# Designing a minibinder for a NIPSNAP family protein

The surface this binder covers is mostly helical, with neighboring strands and loops completing a patch of mixed charged and hydrophobic side chains. It belongs to a NIPSNAP family protein from Alphaproteobacteria, possibly one domain of it. The binder has 73 residues.

Target sequence: MTGVIEIRSYELKANAQAAFEALFLEEVTPLLAAWGHQIVFAGRSLHGDDSFVLIRAYDSEDHRRTSQDSFYASDDWRSGPPEALLSMIDRFTSGVLPITDGTLALWQGELSEASSSQTIARE

Starting binder: MDRLLEEKKRKFLSIARRILRDDPDEADDIEDAVGGIDDPRPFYRYAIRELRDLEEEYPDDPDLLELRRLFQF

Here is the predicted structure of the unmutated complex.
């Protein structure tokens, strides 16, 4: 097992999606990146209007735990948008899955190029 | 009724009382302050400020880690 991915699914308060997404992408994403978190996906779920999904990748479960604990303890996070962001969340759930580098690369959008090549090869 | 807010308030107070086991009057003051807050944004503002105070007073308390995790997303 070479790494882990965390999929966190948010249910947001009514009518909060646009404000949450804007705050997240504008202010939270740069903070996470500055703290070394690899963001695989951040955006609305296609299933619902009051939703958001955050997918992060880490080298191990220990790396995930310590990286998140360090970030949430930081003055960068506490001086940023914690009150506004947290107040828009109704609830969230998380799943943590093992992932290989090859699977992660496929998630990050290489499937459409591989599908085109694969279709040609089949013919 | 904001279910997440009430859960967060309950957990915050529970952890704070464990940290403040030798100063129950301060824990009572925190409970009174939190009880007067009905909206998430002022709650998180108060609770983060209080977390910083607890970190200064009890820097080695292992329950601080659980308290910090309360403010994750």
């Amino acid at each position: 097992m070479t790494g882990v991915i965390e999929i966190r699914s948010y249910e947001l308060k009514a009518n909060a999606q646009a404000a949450f997404e804007a705050l997240f992408l504008e202010e939270v994403t740069p903070l996470l990146a500055a703290w070394g978190h690899q963001i695989v996906f951040a955006g609305r779920s296609l299933h619902g209007d009051d939703s958001f999904v955050l997918i992060r990748a880490y080298d191990s479960e220990d790396h995930r735990r310590t990286s998140q604990d360090s970030f949430y303890a930081s003055d960068d996070w506490r001086s940023g948008p914690p009150e506004a962001l947290l107040s828009m969340i109704d609830r969230f759930t998380s799943g943590v899955l093992p992932i290989t580098d090859g699977t992660l690369a496929l998630w990050q959008g290489e499937l459409s190029e591989a599908s085109s090549s694969q279709t040609i090869a089949r013919e | 009724m904001d279910r997440l807010l009430e859960e967060k308030k309950r957990k915050f107070l529970s952890i704070a009382r464990r940290i403040l086991r030798d100063d129950p009057d301060e824990a009572d003051d925190i409970e009174d302050a939190v009880g007067g807050i009905d909206d998430p944004r002022p709650f998180y503002r108060y609770a983060i400020r209080e977390l910083r105070d607890l970190e200064e007073e009890y820097p080695d308390d292992p329950d601080l880690l659980e308290l910090r995790r309360l403010f994750q997303f």

All structures and binding outcomes here come from computational prediction rather than measurement. Each variant mutates the best binder so far, called the template, and is compared with it.

## Helix 4 and the target's Asp69

Arg69→Gln changes a helix 4 residue that forms a salt bridge with the target's Asp69. On the matter of this mutation, predicted binding suffers. The variant has no reliably modelled pose, so its contacts are unknown, but losing the charge pair is a plausible cause. Arg69 stays.

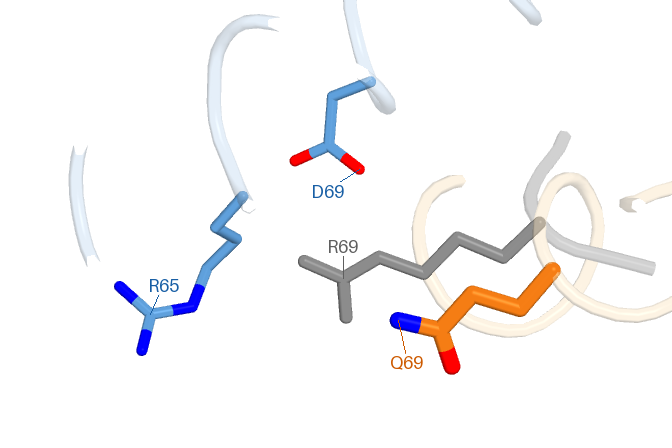
Arg69→Gln near target Arg65 and Asp69, with the old side chain gray, the new one orange and target residues blue. In every panel, a dashed line is a polar contact in that particular model; some don't hold up in repeat predictions, and the text doesn't count them.

Leu65, in the same binder helix, rests against target Asp69. Consider Leu65→Ile, which tends to worsen binding in the model. Isoleucine makes no lasting target contact, although binder Arg52 gains a hydrogen bond to target Ser79 and binder Phe73 reaches target Tyr10. Branching close to the backbone may fit this helical site poorly, and leucine is kept.

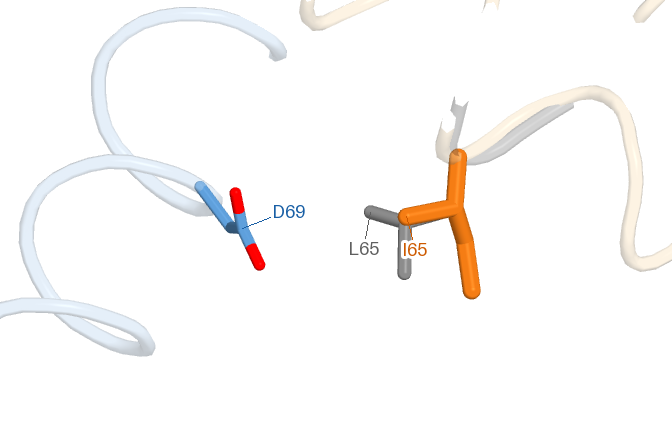
Leu65→Ile beside target Asp69.

## Along helix 3

Pro40→Ala alters a helix 3 residue lying against target Ser87. Following this mutation, the complex is predicted to be more stable, and the variant becomes the template. Alanine keeps the same contact, so the contacts do not explain the gain. Its more adaptable, helix-friendly backbone may contribute.

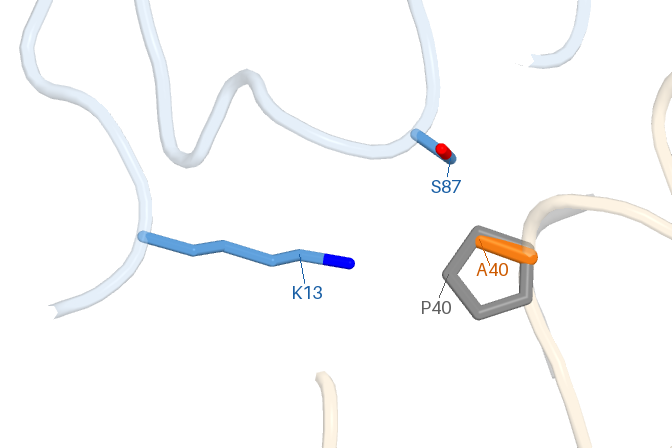
Pro40→Ala with target Lys13 and Ser87.

Glu55→Asp shortens a helix 3 side chain that forms a salt bridge with target Arg78. Here predicted binding suffers, and glutamate stays. The bridge survives and some new packing appears elsewhere, but binder Phe71 and Gln72 lose hydrogen bonds to target Trp77 and Arg8, respectively. Holding the bridge with a shorter arm may shift the binder.

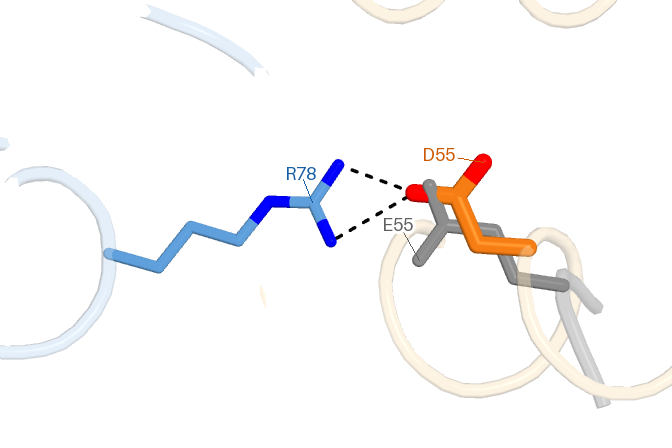
Glu55→Asp beside target Arg78.

## The terminal residue

The binder ends in Phe73, which starts out among hydrophobic target residues including Val28, Trp77 and Leu85, its backbone hydrogen-bonded to target Arg8 and Tyr72. Consider Phe73→Trp, which is expected to weaken binding. Tryptophan still packs widely, but its backbone bonds to target Tyr10 instead. Binder Ile48 and Leu51 move from target Arg78 to Trp77, and binder Phe71 loses its bond to Trp77. The larger ring probably forces a different seating, and phenylalanine remains.

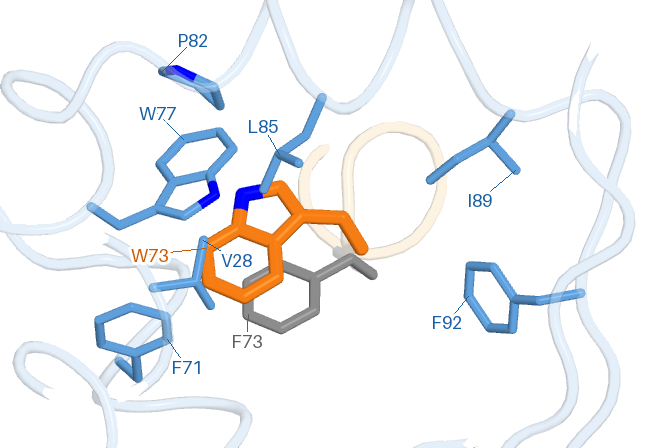
Phe73→Trp among target Val28, Phe71, Trp77, Pro82, Leu85, Ile89 and Phe92.

## Charged positions around the binder

One variant combines Arg41→Leu and Arg68→Lys. In helix 3, Arg41 lies against target Glu83 and Ala84. In helix 4, Arg68 touches target Ala73, near the like charge of target Arg78. Following both mutations, the modelled complex is far less stable, and neither is kept. No trustworthy pose emerges. Leucine may be a poor neighbor for the acidic Glu83, but the two effects cannot be separated.

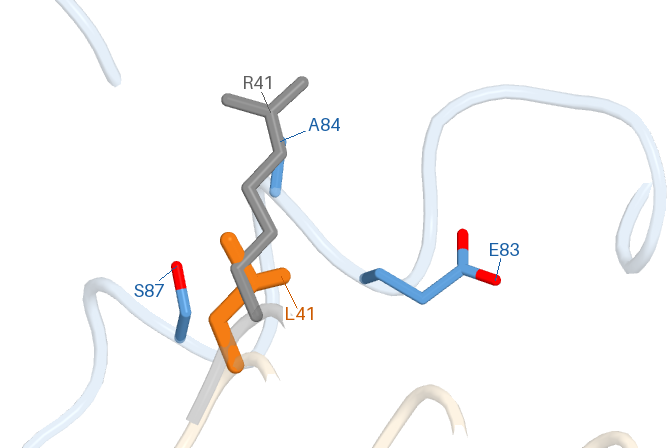
Arg41→Leu near target Glu83, Ala84 and Ser87.

Asp2→Ser and Asp25→Gly also come together. Asp2, in the binder's opening loop, forms a salt bridge with target Lys13, while Asp25 in helix 2 has no regular target partner. With this pair, predicted binding improves, and both enter the template. Neither new residue holds a target contact. Binder Arg45 gains packing on target Glu83, while binder Ile48 leaves target Arg78. The Lys13 bridge appears dispensable, but neither mutation can be credited alone.

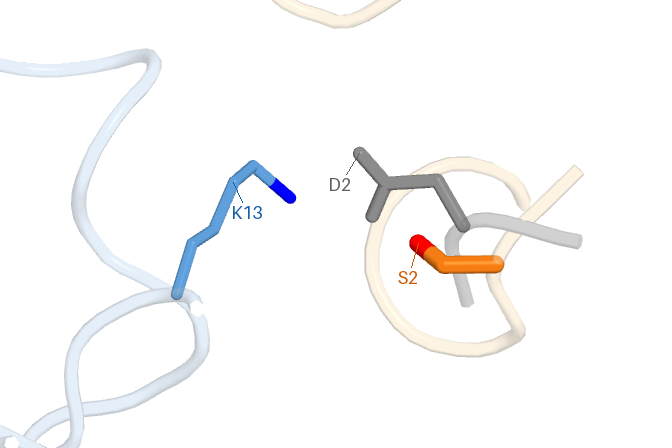
Asp2→Ser near target Lys13.

In helix 3, Arg45 now both packs and forms a salt bridge with target Glu83. Consider Arg45→Lys, which tends to leave computed binding about the same. Lysine keeps the packing without the bridge, suggesting that a long, positive side chain is enough here. The template retains arginine.

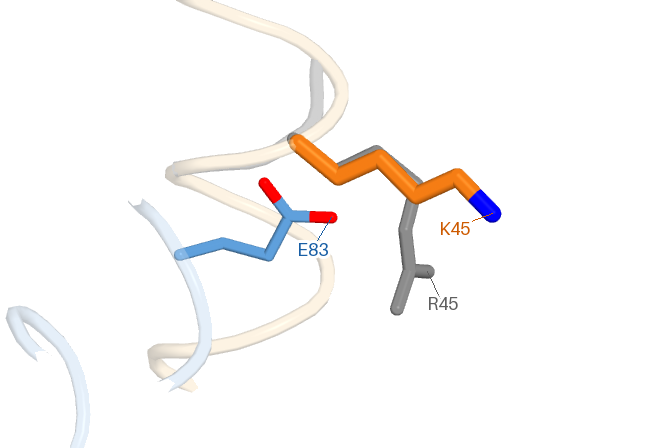
Arg45→Lys beside target Glu83.

## The terminal loop and flanking helices

Gln72→Met replaces a binder loop residue that hydrogen-bonds to target Arg8 and packs against target Tyr72 and Phe92. Following this mutation, the predicted complex is much less stable, so glutamine stays. Methionine touches target Gln68 and Tyr72, with no bond to Arg8 or contact with Phe92. It has similar length but no amide, which suggests that this site needs polarity.

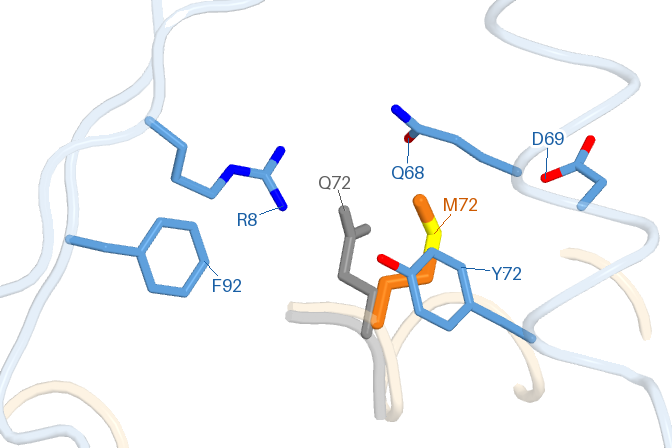
Gln72→Met among target Arg8, Gln68, Asp69, Tyr72 and Phe92.

Arg41→Asn revisits the helix 3 residue covering target Glu83 and Ala84. On the matter of this mutation, modelled binding suffers, and it is dropped. Asparagine reaches only Glu83, and binder Arg45 loses its packing on that residue. Like leucine, asparagine is shorter than arginine and uncharged, so reach or positive charge probably matters.

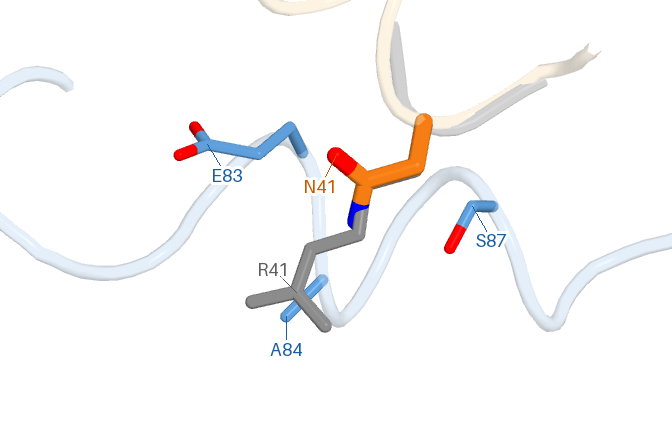
Arg41→Asn near target Glu83, Ala84 and Ser87.

Consider Leu65→Phe, at the helix 4 contact with target Asp69, which is predicted to worsen binding greatly. The ring finds no stable target contact, and binder Gln72 loses its hydrogen bond to target Arg8. Since isoleucine also loses the Asp69 contact, leucine's particular shape seems to count for more than hydrophobicity alone. It stays.

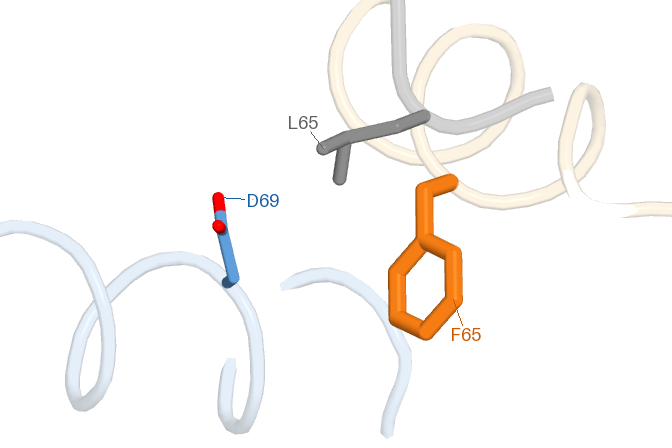
Leu65→Phe beside target Asp69.

## Facing the target's Leu86

Tyr44→Val shrinks a helix 3 residue that lies against target Glu83, Leu86 and Ser87. Following this mutation, the modelled complex is more stable, and valine joins the template. It packs on target Pro82, Glu83 and Leu86. Binder Leu4 and Ala40 also reach Leu86, and Leu4 meets target Ile89. Removing the ring may let these surfaces settle closer together.

That apparently outweighs some losses: binder Arg68 leaves target Ala73, and binder Gln72 gives up target Phe92 and a hydrogen bond to target Arg8. Losing that bond is therefore not always decisive.

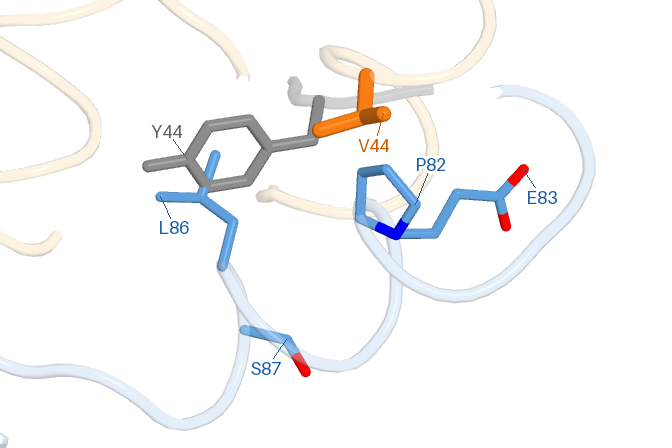
Tyr44→Val with target Pro82, Glu83, Leu86 and Ser87.

Lys8→Leu changes a helix 1 residue that only grazes target Leu86. In this case, predicted binding is essentially unaffected. Leucine packs on Leu86, but binder Ile48 loses target Pro82, so gain and loss may cancel. The template keeps lysine.

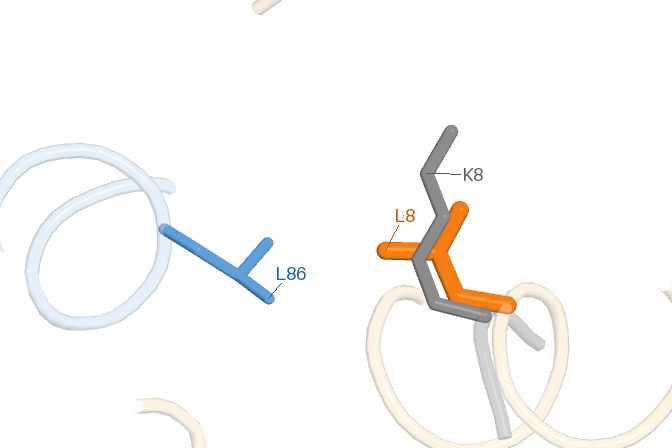
Lys8→Leu beside target Leu86.

## On and off the binding face

Asp53 sits in helix 3 without a persistent target contact. Consider Asp53→Ala, which is expected to leave binding much as it is. Alanine is likewise out of contact, which probably explains the tolerance. The mutation is not carried forward.

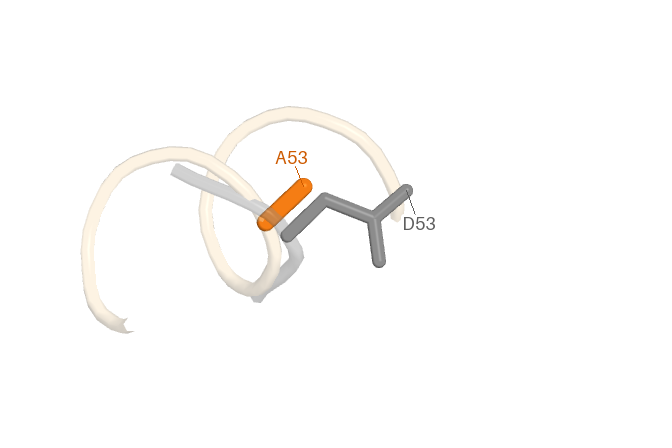
Asp53→Ala, with no target residue close enough to be drawn.

Asp22→Lys reverses the charge of a binder loop residue that makes no sustained contact with the target. Following this mutation, the predicted complex is about equally stable. Lysine finds no partner either, so the site is probably too remote for its charge to matter. Aspartate remains.

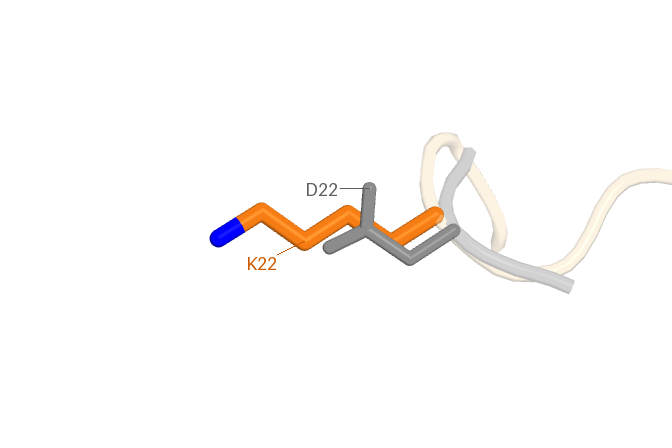
Asp22→Lys, with no target residue near enough to appear.

Ile48→Met changes a helix 3 residue that packs against target Arg78 and Pro82. On the matter of this mutation, computed binding is practically unaffected. Methionine keeps Arg78 but not Pro82, suggesting some latitude in hydrophobic shape. Isoleucine is retained.

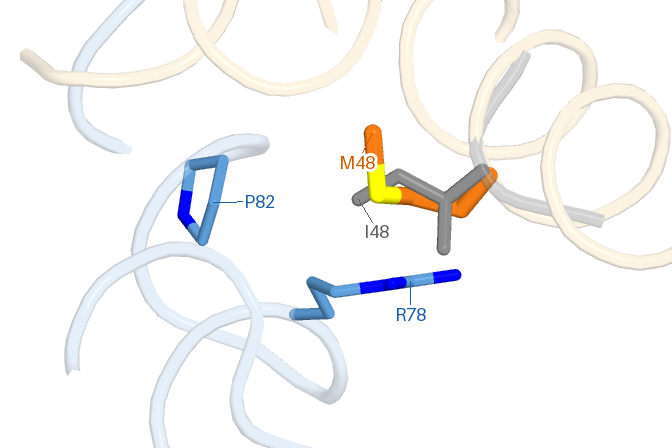
Ile48→Met with target Arg78 and Pro82.

## The complete interface

The best design carries Asp2→Ser, Asp25→Gly, Pro40→Ala and Tyr44→Val. It is predicted to bind far better than the starting binder, and its interface is modelled with confidence.

Final binder: MSRLLEEKKRKFLSIARRILRDDPGEADDIEDAVGGIDDARPFVRYAIRELRDLEEEYPDDPDLLELRRLFQF

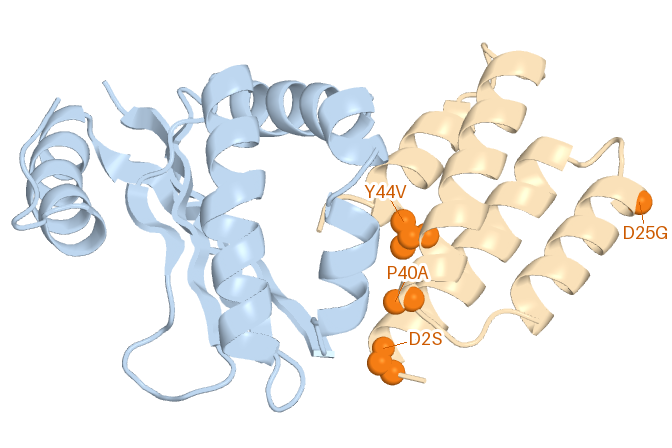
The final complex, with the target pale blue, the binder pale orange and side chains that differ from the start as orange spheres.

The predictions favor compact hydrophobic side chains opposite the target helix running from Pro82 to Ser87: binder Ala40 and Val44, supported by Leu4 and by isoleucine or methionine at 48. Binder Phe73 adds packing on target Pro82, Leu85, Leu86 and Phe92. The backbones of binder Gln72 and Phe73 bond to target Arg8, that of binder Phe71 bonds to target Trp77, and Gln72 also hydrogen-bonds to target Asp69.

Around this core, the predictions favor long charged side chains. Binder Arg41 and arginine or lysine at 45 face target Glu83, binder Glu55 pairs with target Arg78, and binder Arg69 pairs with target Asp69. Binder Arg52 bridges to target Asp75, though it was never varied. Leucine is preferred at binder position 65, even without a steady contact in the final model.

The predictions argue against shortening or neutralizing binder positions 41, 55 and 69, placing isoleucine or phenylalanine at 65, replacing the amide at 72 with methionine, and putting bulky tyrosine at 44 or tryptophan at 73.